Mutations in a minibinder against ribosomal protein bS16

The target is the bacterial small ribosomal subunit protein bS16.

Target sequence: MSVKIRLMRLGAKKKPFYRIVVADSRVQRDGKCIEQIGFYNPMVECGAPGFLKVNAERLGYWLGVGAQPTDRVSWFIKKGFIEAQSGSAASTAQEA

Starting binder sequence: HNERLLEKAADYYAKAEEAFEHDPRGMEIFFNAGQFQGKIQKLVDGEISEEEMAAIKEEYISIFESFYEEFSDDPNIQAIVAGFLEIARQ

Backbone model:
């Protein structure tokens, strides 16, 4: 399976904006993707609407069929920005 | 003056994007750089006051100084962080 979940850079040099896409790695990078499952805007305040959105059902489906997230996508997901969970921080109170 | 700060922040953000493409140690710097540029955009747009921005700048100076010390073994990363420090100190 050569399907990847990656960031697609849009926007001007001074206006960074990304789509989170599922793409076949055999297809040229120029914009043909299988599915757009979210977006990321690094200039929006973390936790606000418009900062980061990922369709969790579609993400779970593609991961389940073996799609490979890139390092950047993996970092953002592992960091918890999908939920931006201060709730994860509250859950981490169990660690103490 | 504030629009010039925004341009400088965007230029250093682009440099950070290229430098950290494959370096997971730099992802937190990359995240903070985007957030700082967003705060400068709010200042330019009049959504925050210069007094509010002064407090924000003090937070980012502390953050970027910590990164600068952390990456003392990588002059390319330090140069990018120093650029953000210069912006925050204006």
């Amino acid at each position: 399976m050569s399907v990847k979940i990656r960031l697609m850079r849009l926007g001007a040099k001074k206006k960074p904006f990304y789509r989170i896409v599922v793409a076949d790695s055999r297809v040229q990078r120029d914009g043909k993707c299988i599915e757009q499952i979210g977006f990321y805007n690094p200039m929006v305040e973390c936790g606000a609407p418009g900062f980061l959105k990922v369709n969790a059902e579609r993400l779970g489906y593609w991961l389940g069929v073996g799609a490979q997230p890139t390092d950047r996508v993996s970092w953002f997901i592992k960091k918890g920005f999908i939920e931006a969970q201060s709730g994860s921080a509250a859950s981490t109170a169990q660690e103490a | 003056h504030n629009e010039r700060l925004l341009e400088k922040a965007a230029d250093y953000y682009a440099k950070a994007e290229e430098a950290f493409e494959h370096d997971p140690r730099g992802m937190e710097i990359f995240f903070n750089a985007g957030q700082f540029q967003g705060k400068i955009q709010k200042l330019v747009d009049g959504e925050i006051s210069e007094e509010e921005m002064a407090a924000i700048k003090e937070e980012y100076i502390s953050i970027f100084e910590s990164f600068y010390e952390e990456f003392s073994d990588d002059p390319n990363i330090q140069a990018i962080v120093a650029g953000f420090l210069e912006i925050a100190r204006q």

All structures and binding effects described here are computed predictions, and none is an experimental measurement.

The starting binder is our template, the design to beat, and the first mutation is Ala10→Gln. Ala10 sits in the binder's first helix, against target Lys14. Set against the target, the variant shows no real change in predicted affinity. Glutamine rests on the same lysine, so its extra length seems to add nothing useful.

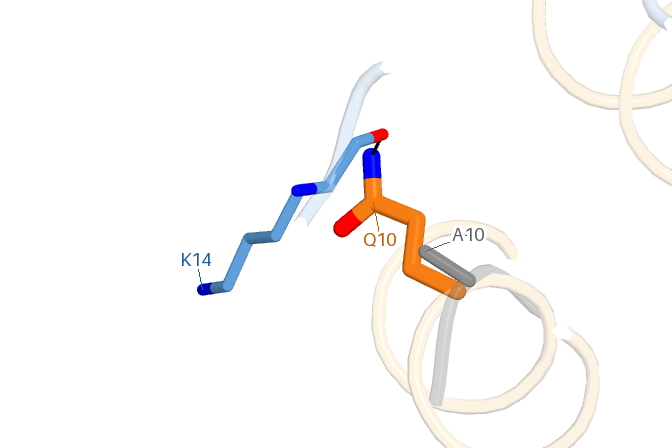
Ala10→Gln beside target Lys14, with the old side chain in gray, the new one in orange and the target in blue. Dashes in these pictures mark polar contacts in a single prediction; the text counts only contacts that most of the models share.

Next door, Asp11→Ser removes an aspartate that forms a salt bridge with target Lys13. According to the model, binding is essentially unaffected, and the template stays. Serine finds no lasting partner, which suggests that the bridge is worth little, as is common for ion pairs that compete with water.

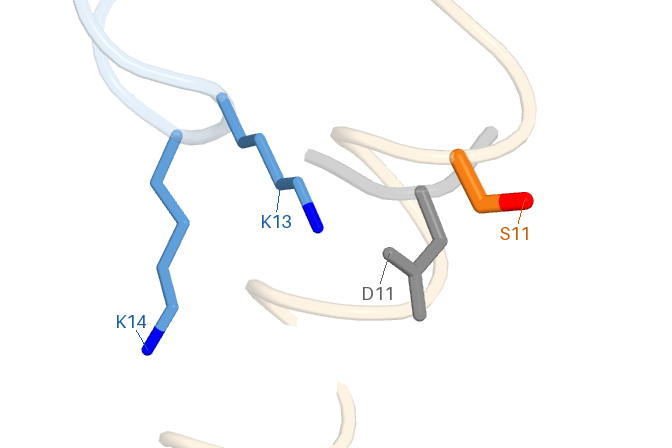
Asp11→Ser, with target Lys13 and Lys14.

Gly34→Tyr adds a ring to the second helix, where glycine only grazes target Pro42 and Met43. In the prediction, this mutant looks like a step backward. The new tyrosine lies on target Pro16 and Pro42, and the binder's own Tyr13 loses both. It apparently competes for a surface that is already well covered.

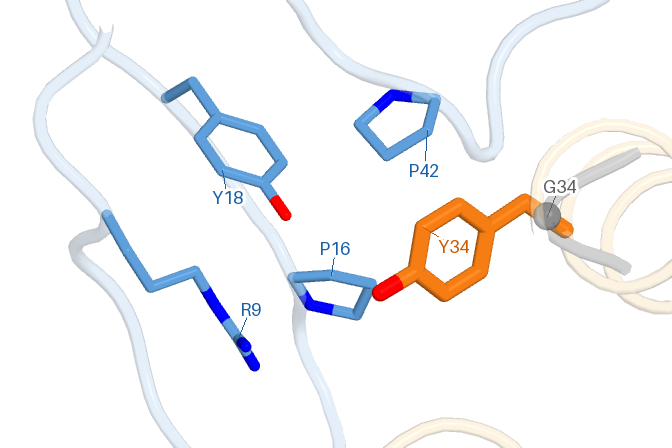
Gly34→Tyr, with target Arg9, Pro16, Tyr18 and Pro42.

Phe31→Tyr puts a hydroxyl on a second-helix ring nestled among target Cys46, Phe51, Trp75 and Phe81. The binder is expected to hold the target about as tightly, so Phe31 stays. Tyrosine keeps the aromatic partners but not Cys46, and binder Gln35 stops packing against target Glu45 and Cys46. The aromatic contacts are probably what counts most here.

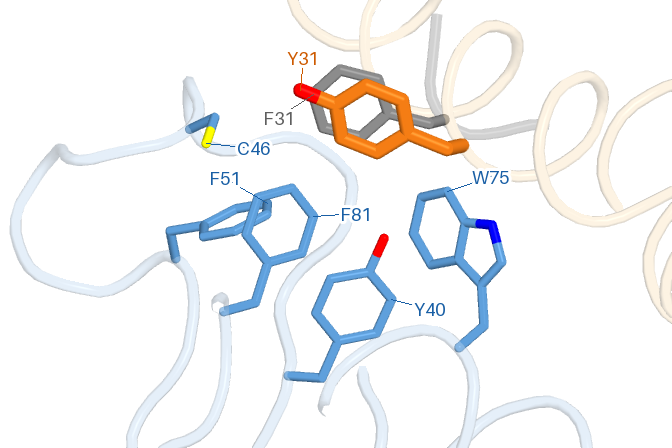
Phe31→Tyr, with target Cys46, Phe51, Trp75 and Phe81.

Glu7→Arg/Lys42→Asn alters both helices. Binder Glu7 leans on target Lys14, and binder Lys42 pairs with target Glu45. Modelled engagement of the target persists much as before, and neither mutation is kept. Arg7 brings a positive charge close to Lys14, and Asn42 has no stable contact. Both changes look electrostatically unfavorable, so I infer that neither charge matters much.

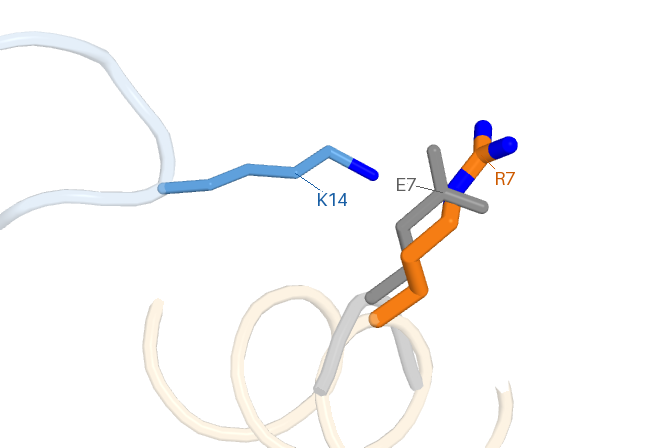
Glu7→Arg, with target Lys14.

Gln35→Val replaces a second-helix glutamine that hydrogen-bonds to the backbone of target Pro42, Val44 and Cys46 and lies against Glu45 and Cys46. With valine in place, the binder appears to match the template in predicted affinity, and Gln35 stays. Val35 makes only a main-chain hydrogen bond to Pro42, while binder Phe31 loses Cys46 and binder Lys42 loses Glu45. The contacts do not explain why this costs so little.

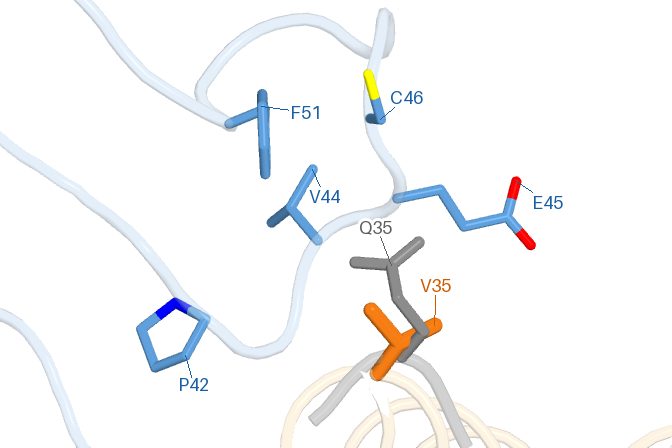
Gln35→Val, with target Pro42, Val44, Glu45 and Cys46.

Ala10→Asp puts an acid where alanine meets target Lys14. The computed result is no appreciable change in affinity, and the template stands. Aspartate touches target Lys13 and Lys14 and hydrogen-bonds to the Lys14 backbone. Binder Leu6 also reaches Lys14, while Gln35 loses its packing against target Cys46. The gains may simply be offset by the cost of stripping water from a carboxylate.

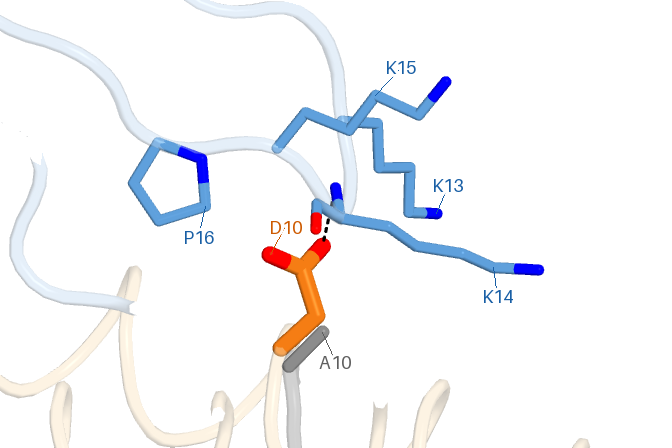
Ala10→Asp, with target Lys13, Lys14, Lys15 and Pro16.

Met27→Leu changes a second-helix residue that rests on target Trp75. According to the structural model, it increases binding, and this design becomes the template. Leucine keeps Trp75 and adds target Asp71 and Arg72, although binder Glu17 gives up a backbone hydrogen bond with Arg72. A branched, less flexible side chain plausibly fits this target helix more snugly.

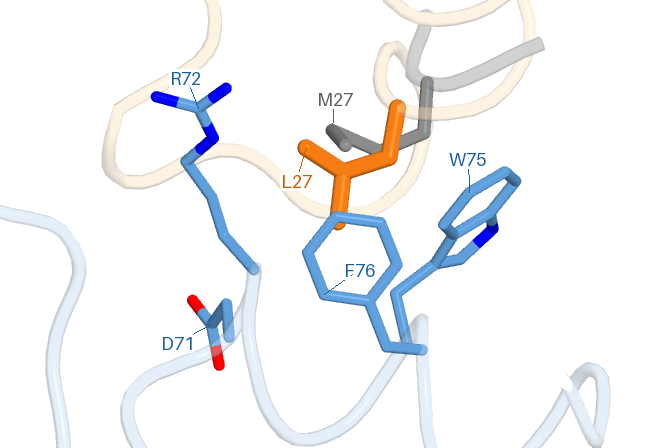
Met27→Leu, with target Asp71, Arg72, Trp75 and Phe76.

Ala10→Leu offers target Lys14 a larger hydrophobic neighbor than alanine. Honestly, the modelled mutant looks like a step backward. Leucine reaches target Lys14, Pro16 and Met43, but the hydrogen bonds from binder Tyr13 to target Tyr18 and from binder Gln37 to the Lys14 backbone disappear. Binder Pro24 also leaves target Asp71. Since glutamine and aspartate are tolerated, the trouble may be nonpolar bulk wedging in and shifting the binder.

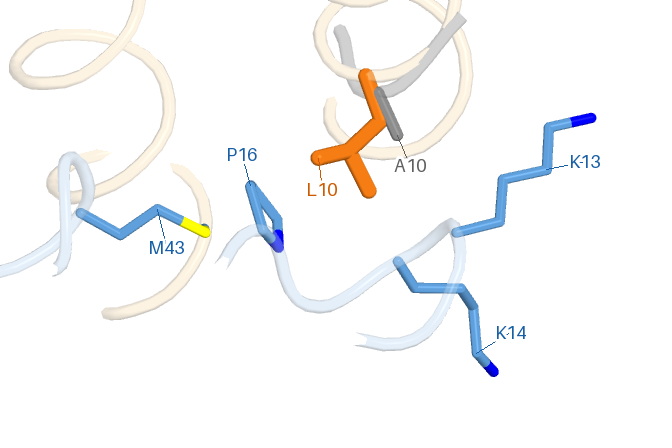
Ala10→Leu, with target Lys13, Lys14, Pro16 and Met43.

Phe30→Tyr modifies a second-helix ring lying against target Arg72. The prediction has the binder holding the target less tightly, so the mutation is dropped. Tyrosine still lies on Arg72, and now hydrogen-bonds to both it and target Tyr18. The contacts alone do not account for the loss, but perhaps those bonds fail to repay the desolvation of a polar group.

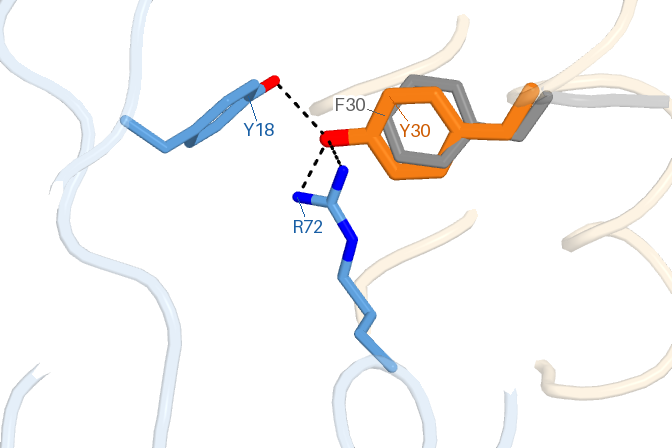
Phe30→Tyr, with target Tyr18 and Arg72.

Glu7→Ile/Phe30→Leu replaces the glutamate that packs and forms a salt bridge with target Lys14, along with the ring on target Arg72. Predicted engagement of the target intensifies, and both mutations join Leu27 in the template. Ile7 only brushes Lys14, Leu30 only brushes Arg72, and binder Asp11 loses its bridge to target Lys13. These thinner contacts do not explain the gain, and I cannot assign it to either mutation alone.

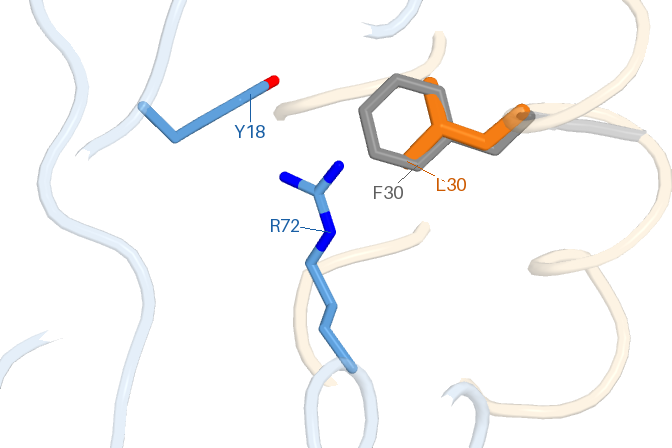
Phe30→Leu, with target Tyr18 and Arg72.

Glu28→Ser shortens a second-helix residue that lies on target Trp75 and forms a salt bridge with target Lys79. With serine in place, the binder is predicted to outbind the template, and it takes over that role. Ser28 scarcely reaches either partner. Possibly, holding a long charged side chain beside the tryptophan costs more than the salt bridge returns.

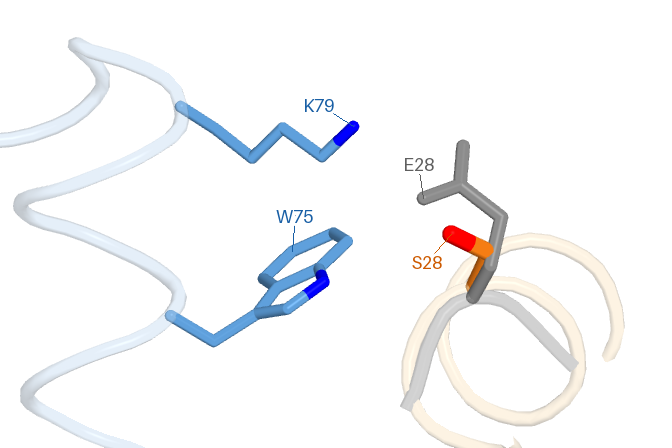
Ser28 replacing Glu28, with target Trp75 and Lys79.

Ala10→Tyr swaps the methyl group against target Lys14 for an aromatic side chain. The variant shows a loss in computed affinity, so Ala10 stays. Tyrosine gains no new partner, while binder Asp11 loses the salt bridge it makes with Lys14 in this template, and binder Pro24 comes off target Asp71. As with leucine, a bulky, largely nonpolar group seems to disturb the seating some distance away.

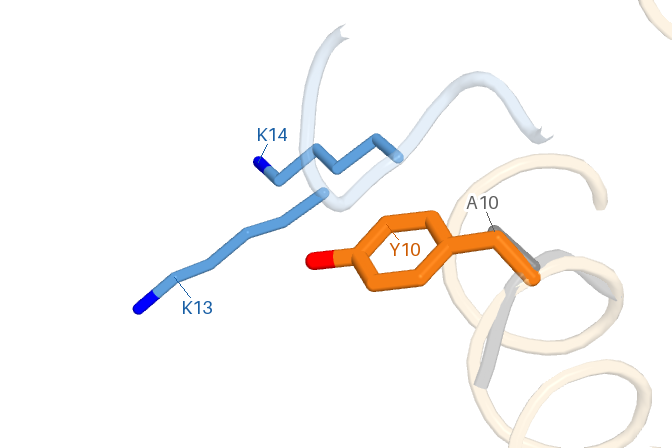
Ala10→Tyr, with target Lys13 and Lys14.

Glu21→Met/Leu27→Val changes a binder loop residue with no steady hold on the target, together with the leucine now resting on target Arg72 and Trp75. According to the model, the pair decreases binding, and neither is kept. Met21 remains unengaged and Val27 keeps both partners, while binder Tyr13 gains a hydrogen bond to Arg72 and Ser28 settles onto Trp75. Valine may fill the space less well, but the contacts do not show that, and Met21 could share the blame.

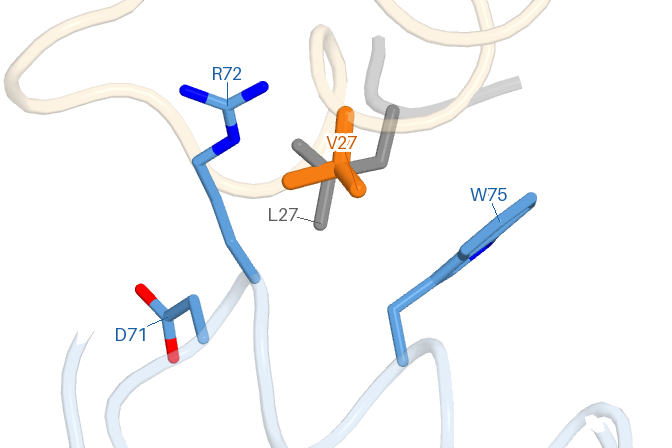
Leu27→Val, with target Asp71, Arg72 and Trp75.

Gly34→Met places a flexible side chain where glycine skims target Pro42 and Met43. Frankly, the prediction looks like a long step backward. The binder cannot be placed reliably on the target, so there are no new contacts to interpret. Taken with the tyrosine result, this suggests that there is no room for a large side chain here.

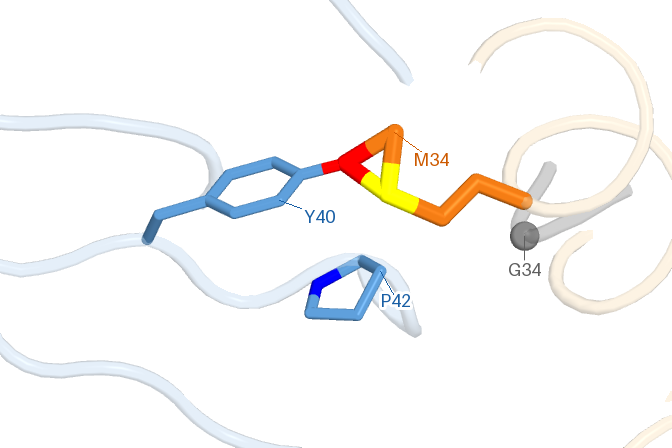
Gly34→Met, with target Tyr40 and Pro42.

Leu30→Gln puts an amide where leucine lightly touches target Arg72. This is expected to leave the binder holding the target far less tightly, and no trustworthy bound arrangement emerges. Tyrosine and glutamine both add polarity and both lose ground, so position 30 probably needs to be nonpolar, perhaps partly to support the binder's own fold.

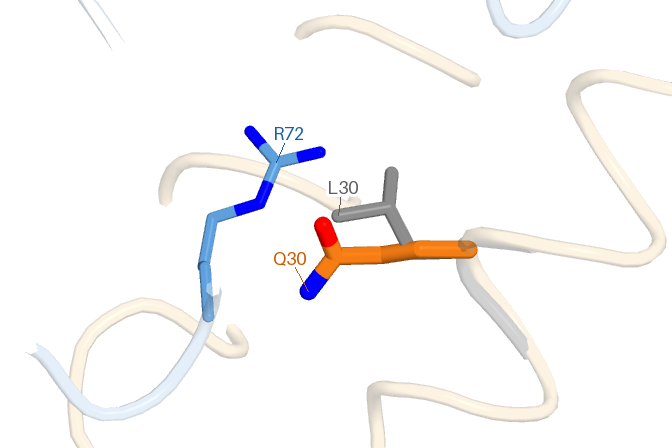
Leu30→Gln overlaid on the template's pose, with target Arg72.

Asp11→Lys/Gln35→Tyr reverses the charge paired with target Lys14 and replaces the glutamine bonded to the backbone of target Pro42, Val44 and Cys46. Predicted engagement wanes sharply, and the model settles on no convincing complex. Serine at 11 and valine at 35 are each tolerated in the starting binder, so I suspect new repulsion or crowding more than lost bonds. The two effects cannot be separated here.

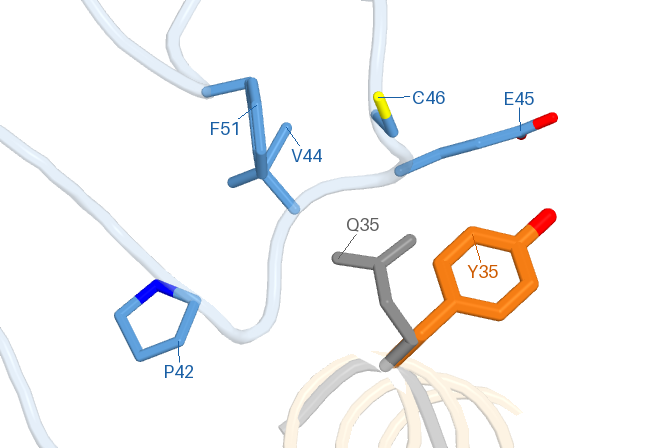
Gln35→Tyr overlaid on the template's pose, with target Pro42, Val44, Glu45 and Cys46.

The best design overall is Glu7→Ile/Met27→Leu/Glu28→Ser/Phe30→Leu. It is predicted to bind far better than the start, and its interface is modelled with confidence.

Final binder sequence: HNERLLIKAADYYAKAEEAFEHDPRGLSILFNAGQFQGKIQKLVDGEISEEEMAAIKEEYISIFESFYEEFSDDPNIQAIVAGFLEIARQ

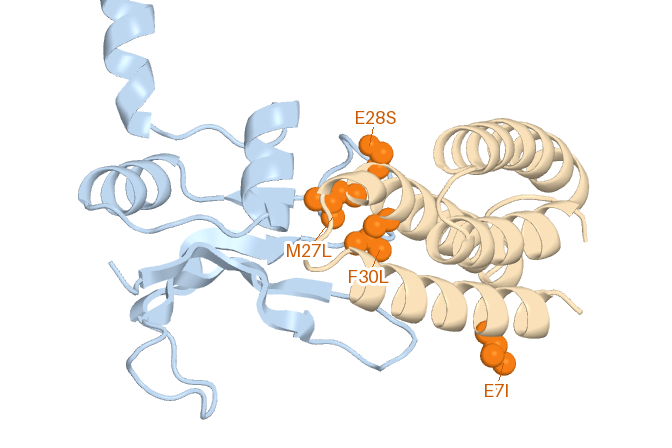
The final complex, with the target in pale blue, the binder in pale orange and the side chains that differ from the start as orange spheres.

Against this target, the predictions favor a second helix with an aromatic ring at position 31 for target Phe51, Trp75 and Phe81, and leucine at 27 for target Arg72 and Trp75. Around them they prefer serine to glutamate at 28, a nonpolar residue at 30 and glycine at 34. Leucine at 30 is favored together with isoleucine at 7. Binder Gln35, Gln37 and Gln41 meet the target's loops, although valine can stand in at 35. On the first helix, Tyr13 covers target Pro16 and Pro42, and Glu17 bonds to target Arg9 and Tyr18. Neither is mutated here, so their importance is inferred from the structure alone.

The predictions disfavor large side chains at binder position 34, bulky hydrophobic ones at 10 and polar groups at 30, as well as Met21 combined with Val27 and Lys11 combined with Tyr35. They give little reward for the salt bridges tested, or for new contacts that displace existing ones.